How does a binder hold on to a shallow patch of helix and loop, where small alanines and backbone lie among a few greasy and a few charged side chains? Any group that leaves water for such a surface needs a suitable partner and the right fit. The patch here belongs to ArsD, an arsenite metallochaperone from Pseudomonadota, and the binder is a 116-residue nanobody. All the structures and binding effects that follow are computed, and none is measured.

Target sequence: MKKLEIYDPAMCCSTGVCGPEVDPVLVQFAADLKWVAEQGVTVQRYNLGQEPQAFAANADVVKQMATGMDRLPVVLVDGEIVSAGIYLTRAQLAHKLGLA

Starting nanobody: QVQLVESGGGLVRTGGSLRLSCAASGSSLIVSVWKWYRQAPGLQREWIATIISNDHIEYASSVEGRFTGSRENEETVYLYLNNLEPEDTAVYYCEVKDLLTGKYYWGQGTQVTVSS

Here is the predicted structure of the unmutated complex.
């Protein structure tokens, strides 16, 4: 079973809905991750503002962050970084995970 | 505000060893990158090591194999100096980058003097 991990920047919430404010990119990404999970992929997501210890525990993620804050989100498949600094589309997620 | 204090420097004979430490106070540095530098009189500051975690440490070629870094916790790193030579004489500085804020902090340094 593939494992997908996402290390998000500090933000109010990962769903893209923070009270009255809506971020369409984050809303779509959250939906895409739900679809990915429905394909049998284990999805784990971390928010820097709420879970900094998870970031500190992953040296590859810290190394990306040392380059700059624009390196988040960092996305890993089975423990290996596959992207940094962008929110992948559903098609890109499927490709990185071997689903398409 | 973060304050860094280096310690452990001193006078040592050629071939000797020292342990330098760098301790932070004043803020939590949970997500951070630590570096060691040194500066001999009249020279530019030289990068020595970058410490991300105990499993991810990079060294300058001039000290690789002789110097070892380690990270004890979120506020403390060490630099073990082995097989010291007179050319290692310098003030040793640590630097930390707080990756939550993007801010850099430096200490005042600790003197290492290696006699022949």
């Amino acid at each position: 079973m593939k494992k997908l991990e996402i290390y998000d920047p500090a933000m109010c919430c990962s769903t893209g809905v923070c009270g009255p404010e809506v971020d369409p990119v984050l809303v779509q990404f959250a939906a895409d991750l739900k679809w990915v999970a429905e394909q049998g992929v284990t999805v784990q997501r971390y928010n820097l503002g709420q879970e900094p210890q998870a970031f500190a525990a992953n040296a590859d993620v810290v190394k990306q962050m040392a380059t700059g804050m624009d390196r988040l989100p960092v996305v890993l498949v089975d423990g290996e970084i596959v992207s940094a600094g962008i929110y992948l589309t559903r098609a890109q997620l499927a490709h990185k995970l071997g689903l398409a | 505000q973060v304050q860094l204090v280096e310690s452990g420097g001193g006078l040592v004979r050629t071939g000797g060893s020292l342990r330098l430490s760098c301790a932070a106070s004043g803020s939590s540095l949970i997500v951070s990158v630590w570096k060691w530098y040194r500066q001999a009189p009249g020279l530019q500051r030289e990068w020595i090591a970058t410490i991300i975690s105990n499993d991810h440490i990079e060294y300058a070629s001039s000290v690789e194999g002789r110097f070892t870094g380690s990270r004890e916790n979120e506020e403390t790193v060490y630099l073990y100096l082995n097989n010291l030579e007179p050319e290692d004489t310098a003030v040793y500085y640590c630097e930390v980058k707080d990756l939550l804020t993007g801010k850099y902090y430096w200490g005042q340094g600790t003197q290492v003097t290696v006699s022949s």

Residues are numbered sequentially along each chain, without an antibody numbering scheme. Each round mutates the reference, meaning the best binder so far. The first reference is the starting nanobody, which has no reliably predicted position on the target.

Q: Is E58->M + L99->Y something I'd regret ordering, binding-wise?

A: Probably; predicted binding gets worse. CDR2 trades a negative charge for a nonpolar chain, and CDR3 gains a phenol ring. Neither this variant nor the reference docks convincingly, so contacts cannot explain the drop.

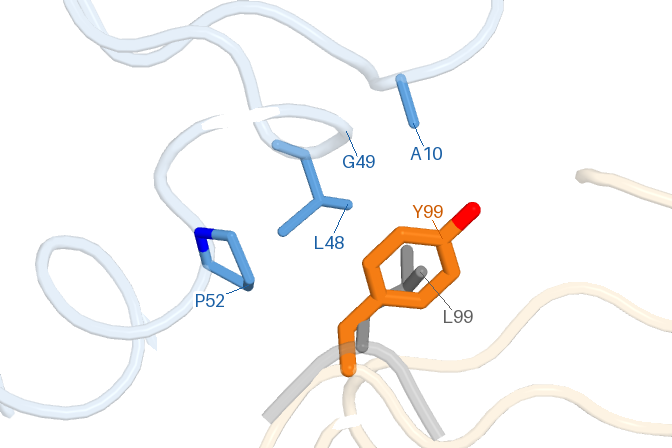
L99->Y near target A10, L48, G49 and P52, with the old binder laid onto the new pose, the old side chain gray, the new one orange and target residues blue. Only one of the repeated predictions is pictured each time, with dashes for its possible hydrogen bonds; the text counts only contacts that most of the models share.

Q: How does S32->L + I52->L alter the way the binder recognises the target?

A: Predicted recognition worsens. CDR1 gains greasy bulk and a branch point shifts in CDR2, but there is still no dependable pose to interpret.

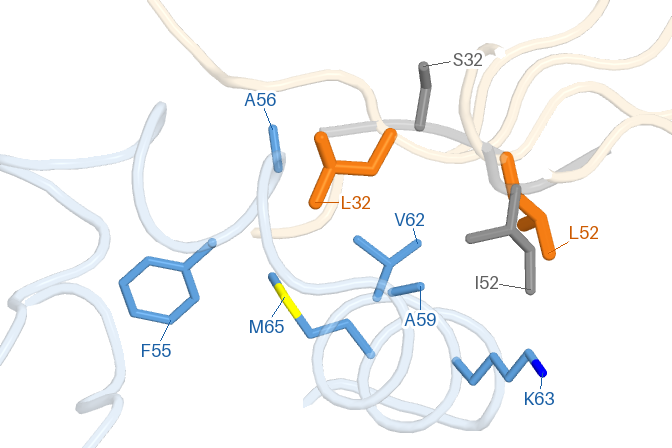
S32->L + I52->L with target F55, A56, A59, V62, K63 and M65.

Q: Does G102->M make the binder–target association less stable?

A: No, the modelled association becomes more stable. A credible pose appears, with this CDR3 methionine lying against target loop residues G68 and M69. Glycine has no side chain to offer, whereas a flexible nonpolar one can plausibly mould itself to the loop. This variant becomes the reference.

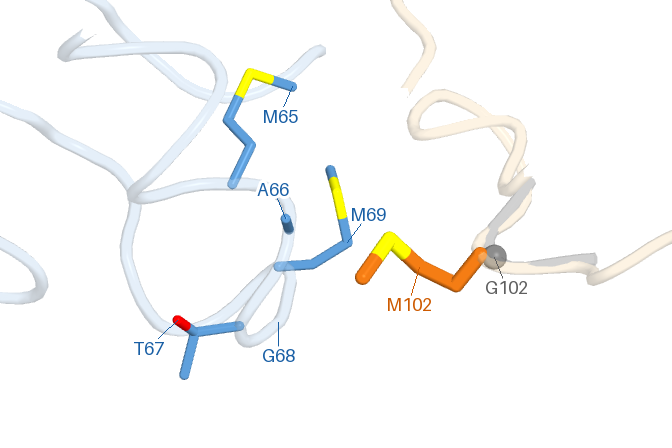
G102->M with target M65, A66, T67, G68 and M69.

Q: Would M102->L tighten or loosen the grip on the target?

A: Loosen it, by prediction. Methionine rests on target G68 and M69, but with leucine the pose becomes uncertain. Both are greasy, so leucine's shorter, forked shape may be the problem. M102 stays.

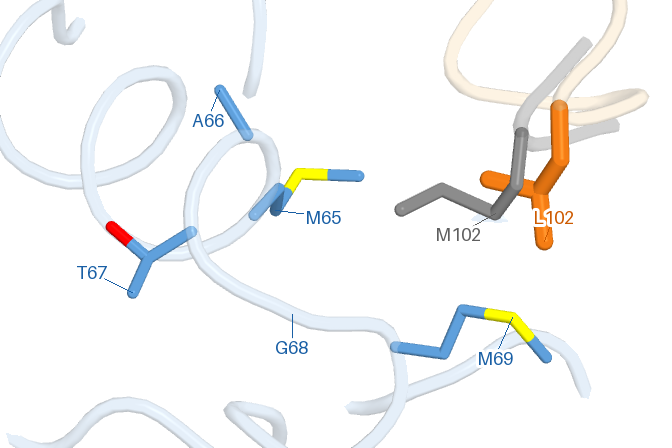
M102->L with target M65, A66, T67, G68 and M69.

Q: Is the I30->N variant a stronger binder?

A: No, it is predicted to be much weaker. I30 in CDR1 sits against target P52 and Q53, and asparagine leaves no trustworthy pose. A polar amide is probably a poor substitute for hydrocarbon beside a proline ring.

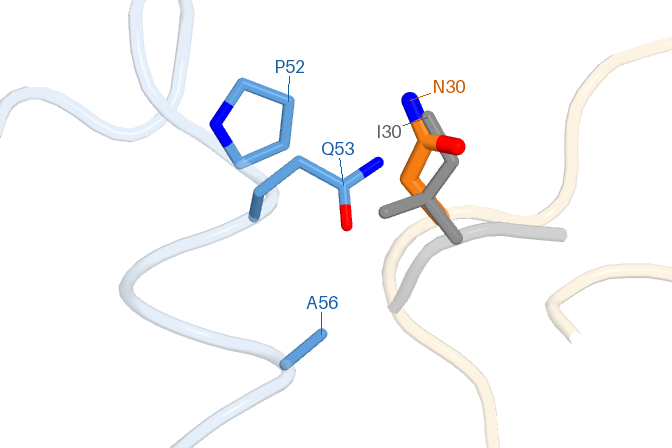
I30->N with target P52, Q53 and A56.

Q: Does L100->I + M102->W improve binding, or is it a liability?

A: It improves predicted binding. CDR3 position 100 keeps its contact with target L48, while tryptophan extends the coverage at 102 from target G68 and M69 to A66 and T67. A broad ring may suit this stretch of small residues and backbone, although the two mutations cannot be credited separately. Both enter the reference.

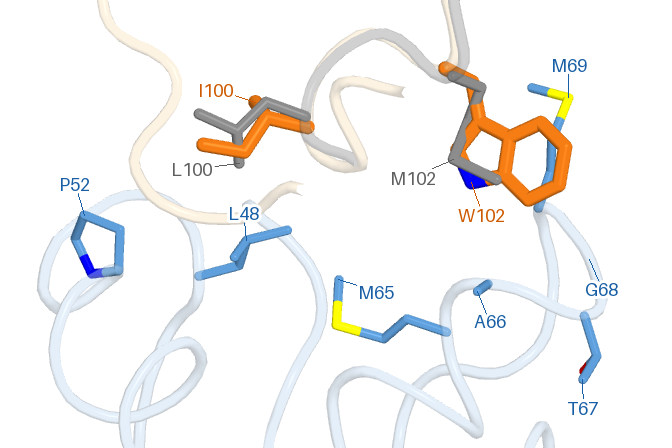
L100->I + M102->W with target L48, P52, M65, A66, T67, G68 and M69.

Q: Would I regret ordering S32->G + I100->V?

A: Probably; computed binding gets much worse, and the pose is no longer reliable. In the reference, S32 grazes target V62 and I100 leans on target L48. Glycine may loosen CDR1, valine may fall short of the leucine, or both.

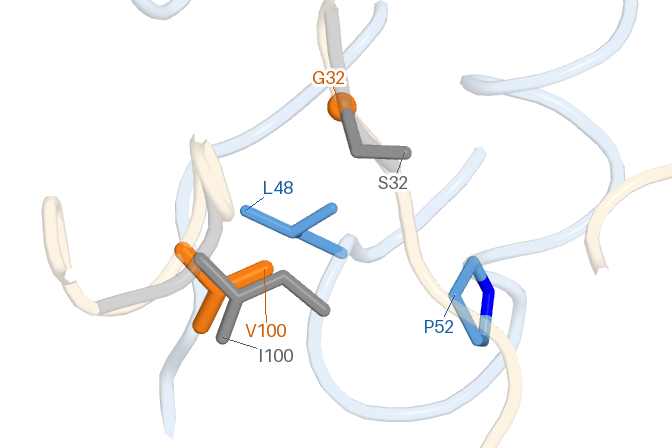
S32->G + I100->V with target L48 and P52.

Q: What does H56->M do to recognition of the target?

A: Modelled recognition improves. Histidine in CDR2 meets target A59 and K63; methionine keeps those and also reaches target D60. Its pliable chain may fit better along the helix and the lysine's hydrocarbon stem. Binder L99 loses contact with target V62, but the variant still becomes the reference.

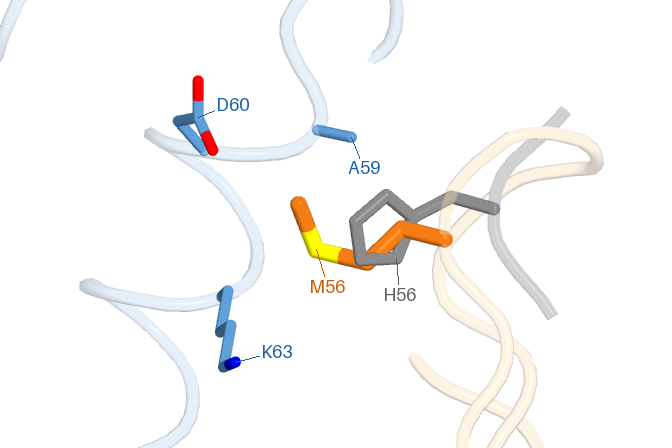
H56->M with target A59, D60 and K63.

Q: Does I52->F destabilise the association?

A: No, predicted stability is about the same. Phenylalanine retains isoleucine's contacts with target V62 and K63 but gives up target A59. There seems to be room for a ring here, with no clear benefit, and I52 stays.

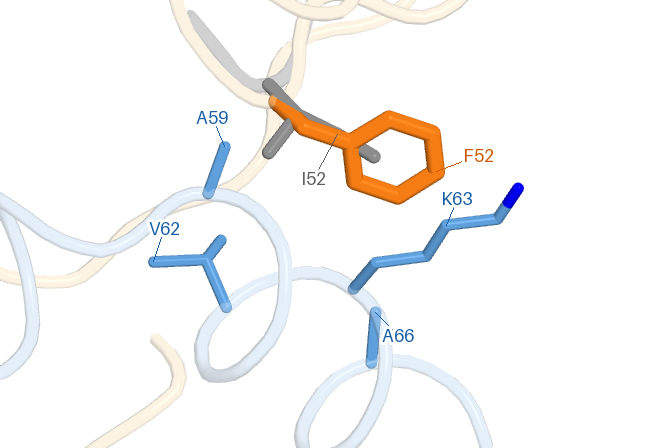
I52->F with target A59, V62, K63 and A66.

Q: Would L99->F + I100->T tighten or loosen the grip?

A: Loosen it greatly, in the model. F99 touches target M65 and A66 just as leucine does, but T100 loses steady contact with the target, including L48. That casts suspicion on the smaller, more polar threonine, though the ring may also cost something.

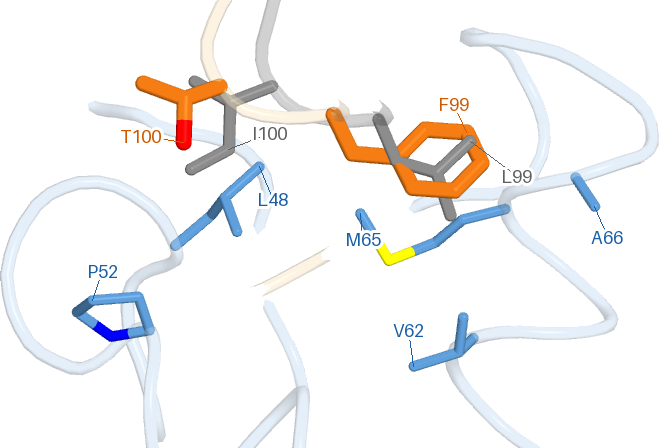
L99->F + I100->T with target L48, P52, V62, M65 and A66.

Q: Does I30->N make the current reference a stronger binder?

A: No, the prediction is again for far weaker binding. This time the pose survives, with asparagine touching target P52 but no longer Q53. The same result in two backgrounds suggests that isoleucine's nonpolar bulk matters here.

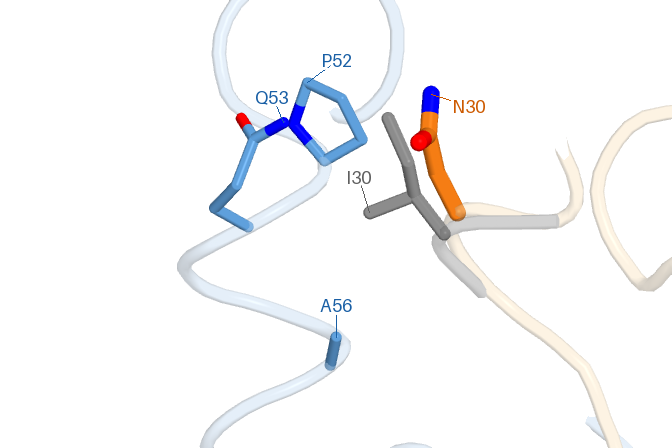
I30->N with target P52, Q53 and A56.

Q: Is I100->L + W102->E an improvement or a liability?

A: It is a large predicted liability. Leucine keeps target L48 and adds P52. Glutamate still touches target M69 and hydrogen-bonds to its backbone, but loses tryptophan's contact with target G68. The bond may not repay the cost of removing a ring and drawing a charge out of water, though the leucine's share is unknown.

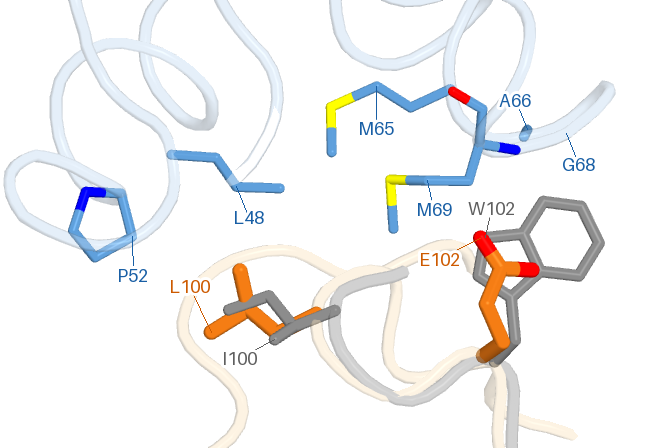
I100->L + W102->E with target L48, P52, M65, A66, G68 and M69.

Q: Is S32->A + K97->R an order I'd regret?

A: No, it improves computed binding, and both mutations carry forward. Alanine brushes target V62 as serine does, while arginine in CDR3 gives up lysine's faint contact with target A66. These contacts do not explain the gain.

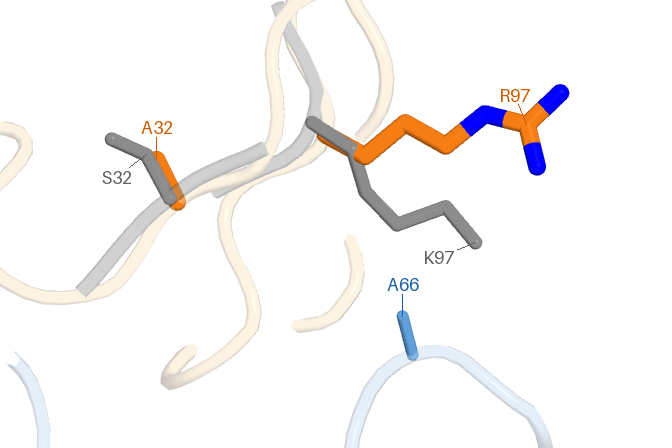
S32->A + K97->R with target A66.

Q: How does T101->R + Y104->K affect recognition?

A: Predicted recognition improves, and the pair joins the reference. Neither CDR3 position touches the target consistently, before or after. The added positive charge might act at a distance or alter the loop's shape, but that is conjecture.

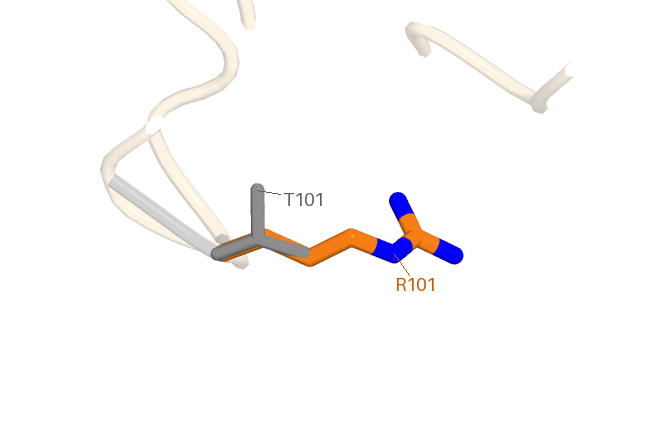
T101->R, with no target residue close enough to be drawn.

Q: Does V33->F make the association less stable?

A: Yes, far less stable in the model. Valine in CDR1 lightly touches target V62 and A66; phenylalanine presses on A66 and loses V62, while binder M56 picks up target D60. The ring may be too large for this spot, nudging the binder out of its fit.

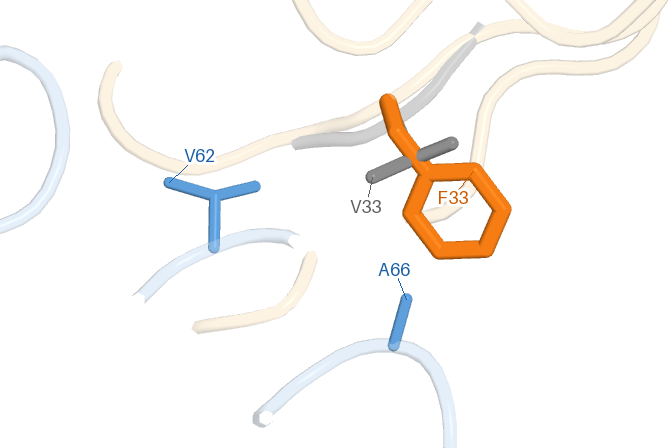
V33->F with target V62 and A66.

Q: Would S53->W tighten or loosen the binder's hold?

A: It is predicted to loosen it sharply. Serine in CDR2 just reaches target A59, and with tryptophan no convincing pose remains. There is probably too little room beside the helix for so large a side chain.

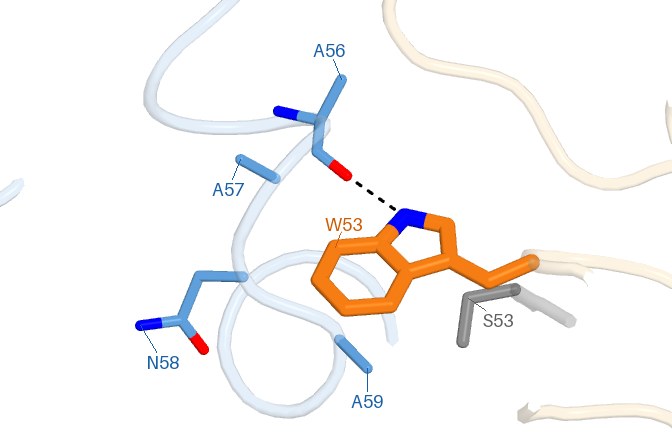
S53->W with target A56, A57, N58 and A59.

Q: Is the I100->L + W102->R variant a stronger binder?

A: No, its computed binding is far weaker. Leucine still meets target L48, but arginine keeps only M69 of tryptophan's target contacts, losing A66 and G68. Binder V31 also leaves target F55. New contacts, from binder M56 to target D60 and a hydrogen bond from binder R97 to the backbone of target A66, do not compensate. Charge of either sign looks unsuitable at 102, although both tests also include I100->L.

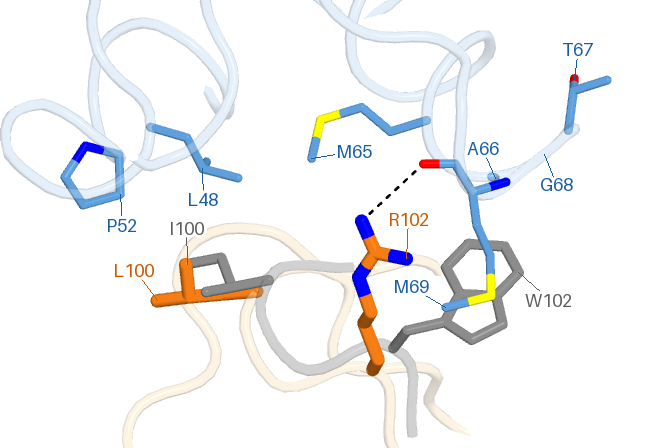
I100->L + W102->R with target L48, P52, M65, A66, T67, G68 and M69.

The best design overall carries S32->A + H56->M + K97->R + L100->I + T101->R + G102->W + Y104->K. It has a confidently modelled interface and is predicted to bind far better than the starting nanobody.

Final nanobody: QVQLVESGGGLVRTGGSLRLSCAASGSSLIVAVWKWYRQAPGLQREWIATIISNDMIEYASSVEGRFTGSRENEETVYLYLNNLEPEDTAVYYCEVRDLIRWKKYWGQGTQVTVSS

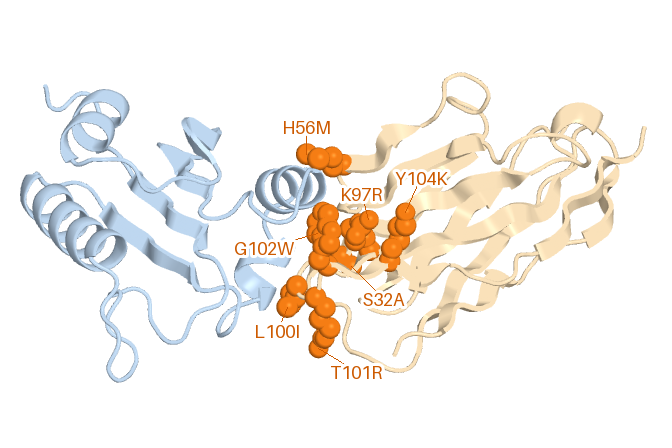
The whole final complex, with the target pale blue, the binder pale orange and the side chains that differ from the start as orange spheres.

For this target, the predictions favor well-fitted nonpolar side chains from all three binder loops. In CDR1, I30 covers target P52 and Q53, and V31 meets target P52, F55 and M65. In CDR2, I52 lies on target A59, V62 and K63, with phenylalanine tolerated in its place, and flexible M56 lies on target A59 and K63. Binder E58 adds a salt bridge to that lysine, though its value is never tested alone. In CDR3, L99 rests on target M65 and A66, and position 100 appears to need a hydrocarbon of isoleucine's size for target L48. Position 102 does best with tryptophan's broad face over target A66, G68 and M69.

The predictions argue against asparagine at binder position 30, large rings at 33 and 53, and leucine at 102. Less certainly, since the evidence comes from paired mutations, they also disfavor a smaller or polar side chain at 100 and a charge at 102. The added positive charges that accompany a predicted gain sit outside the contact surface.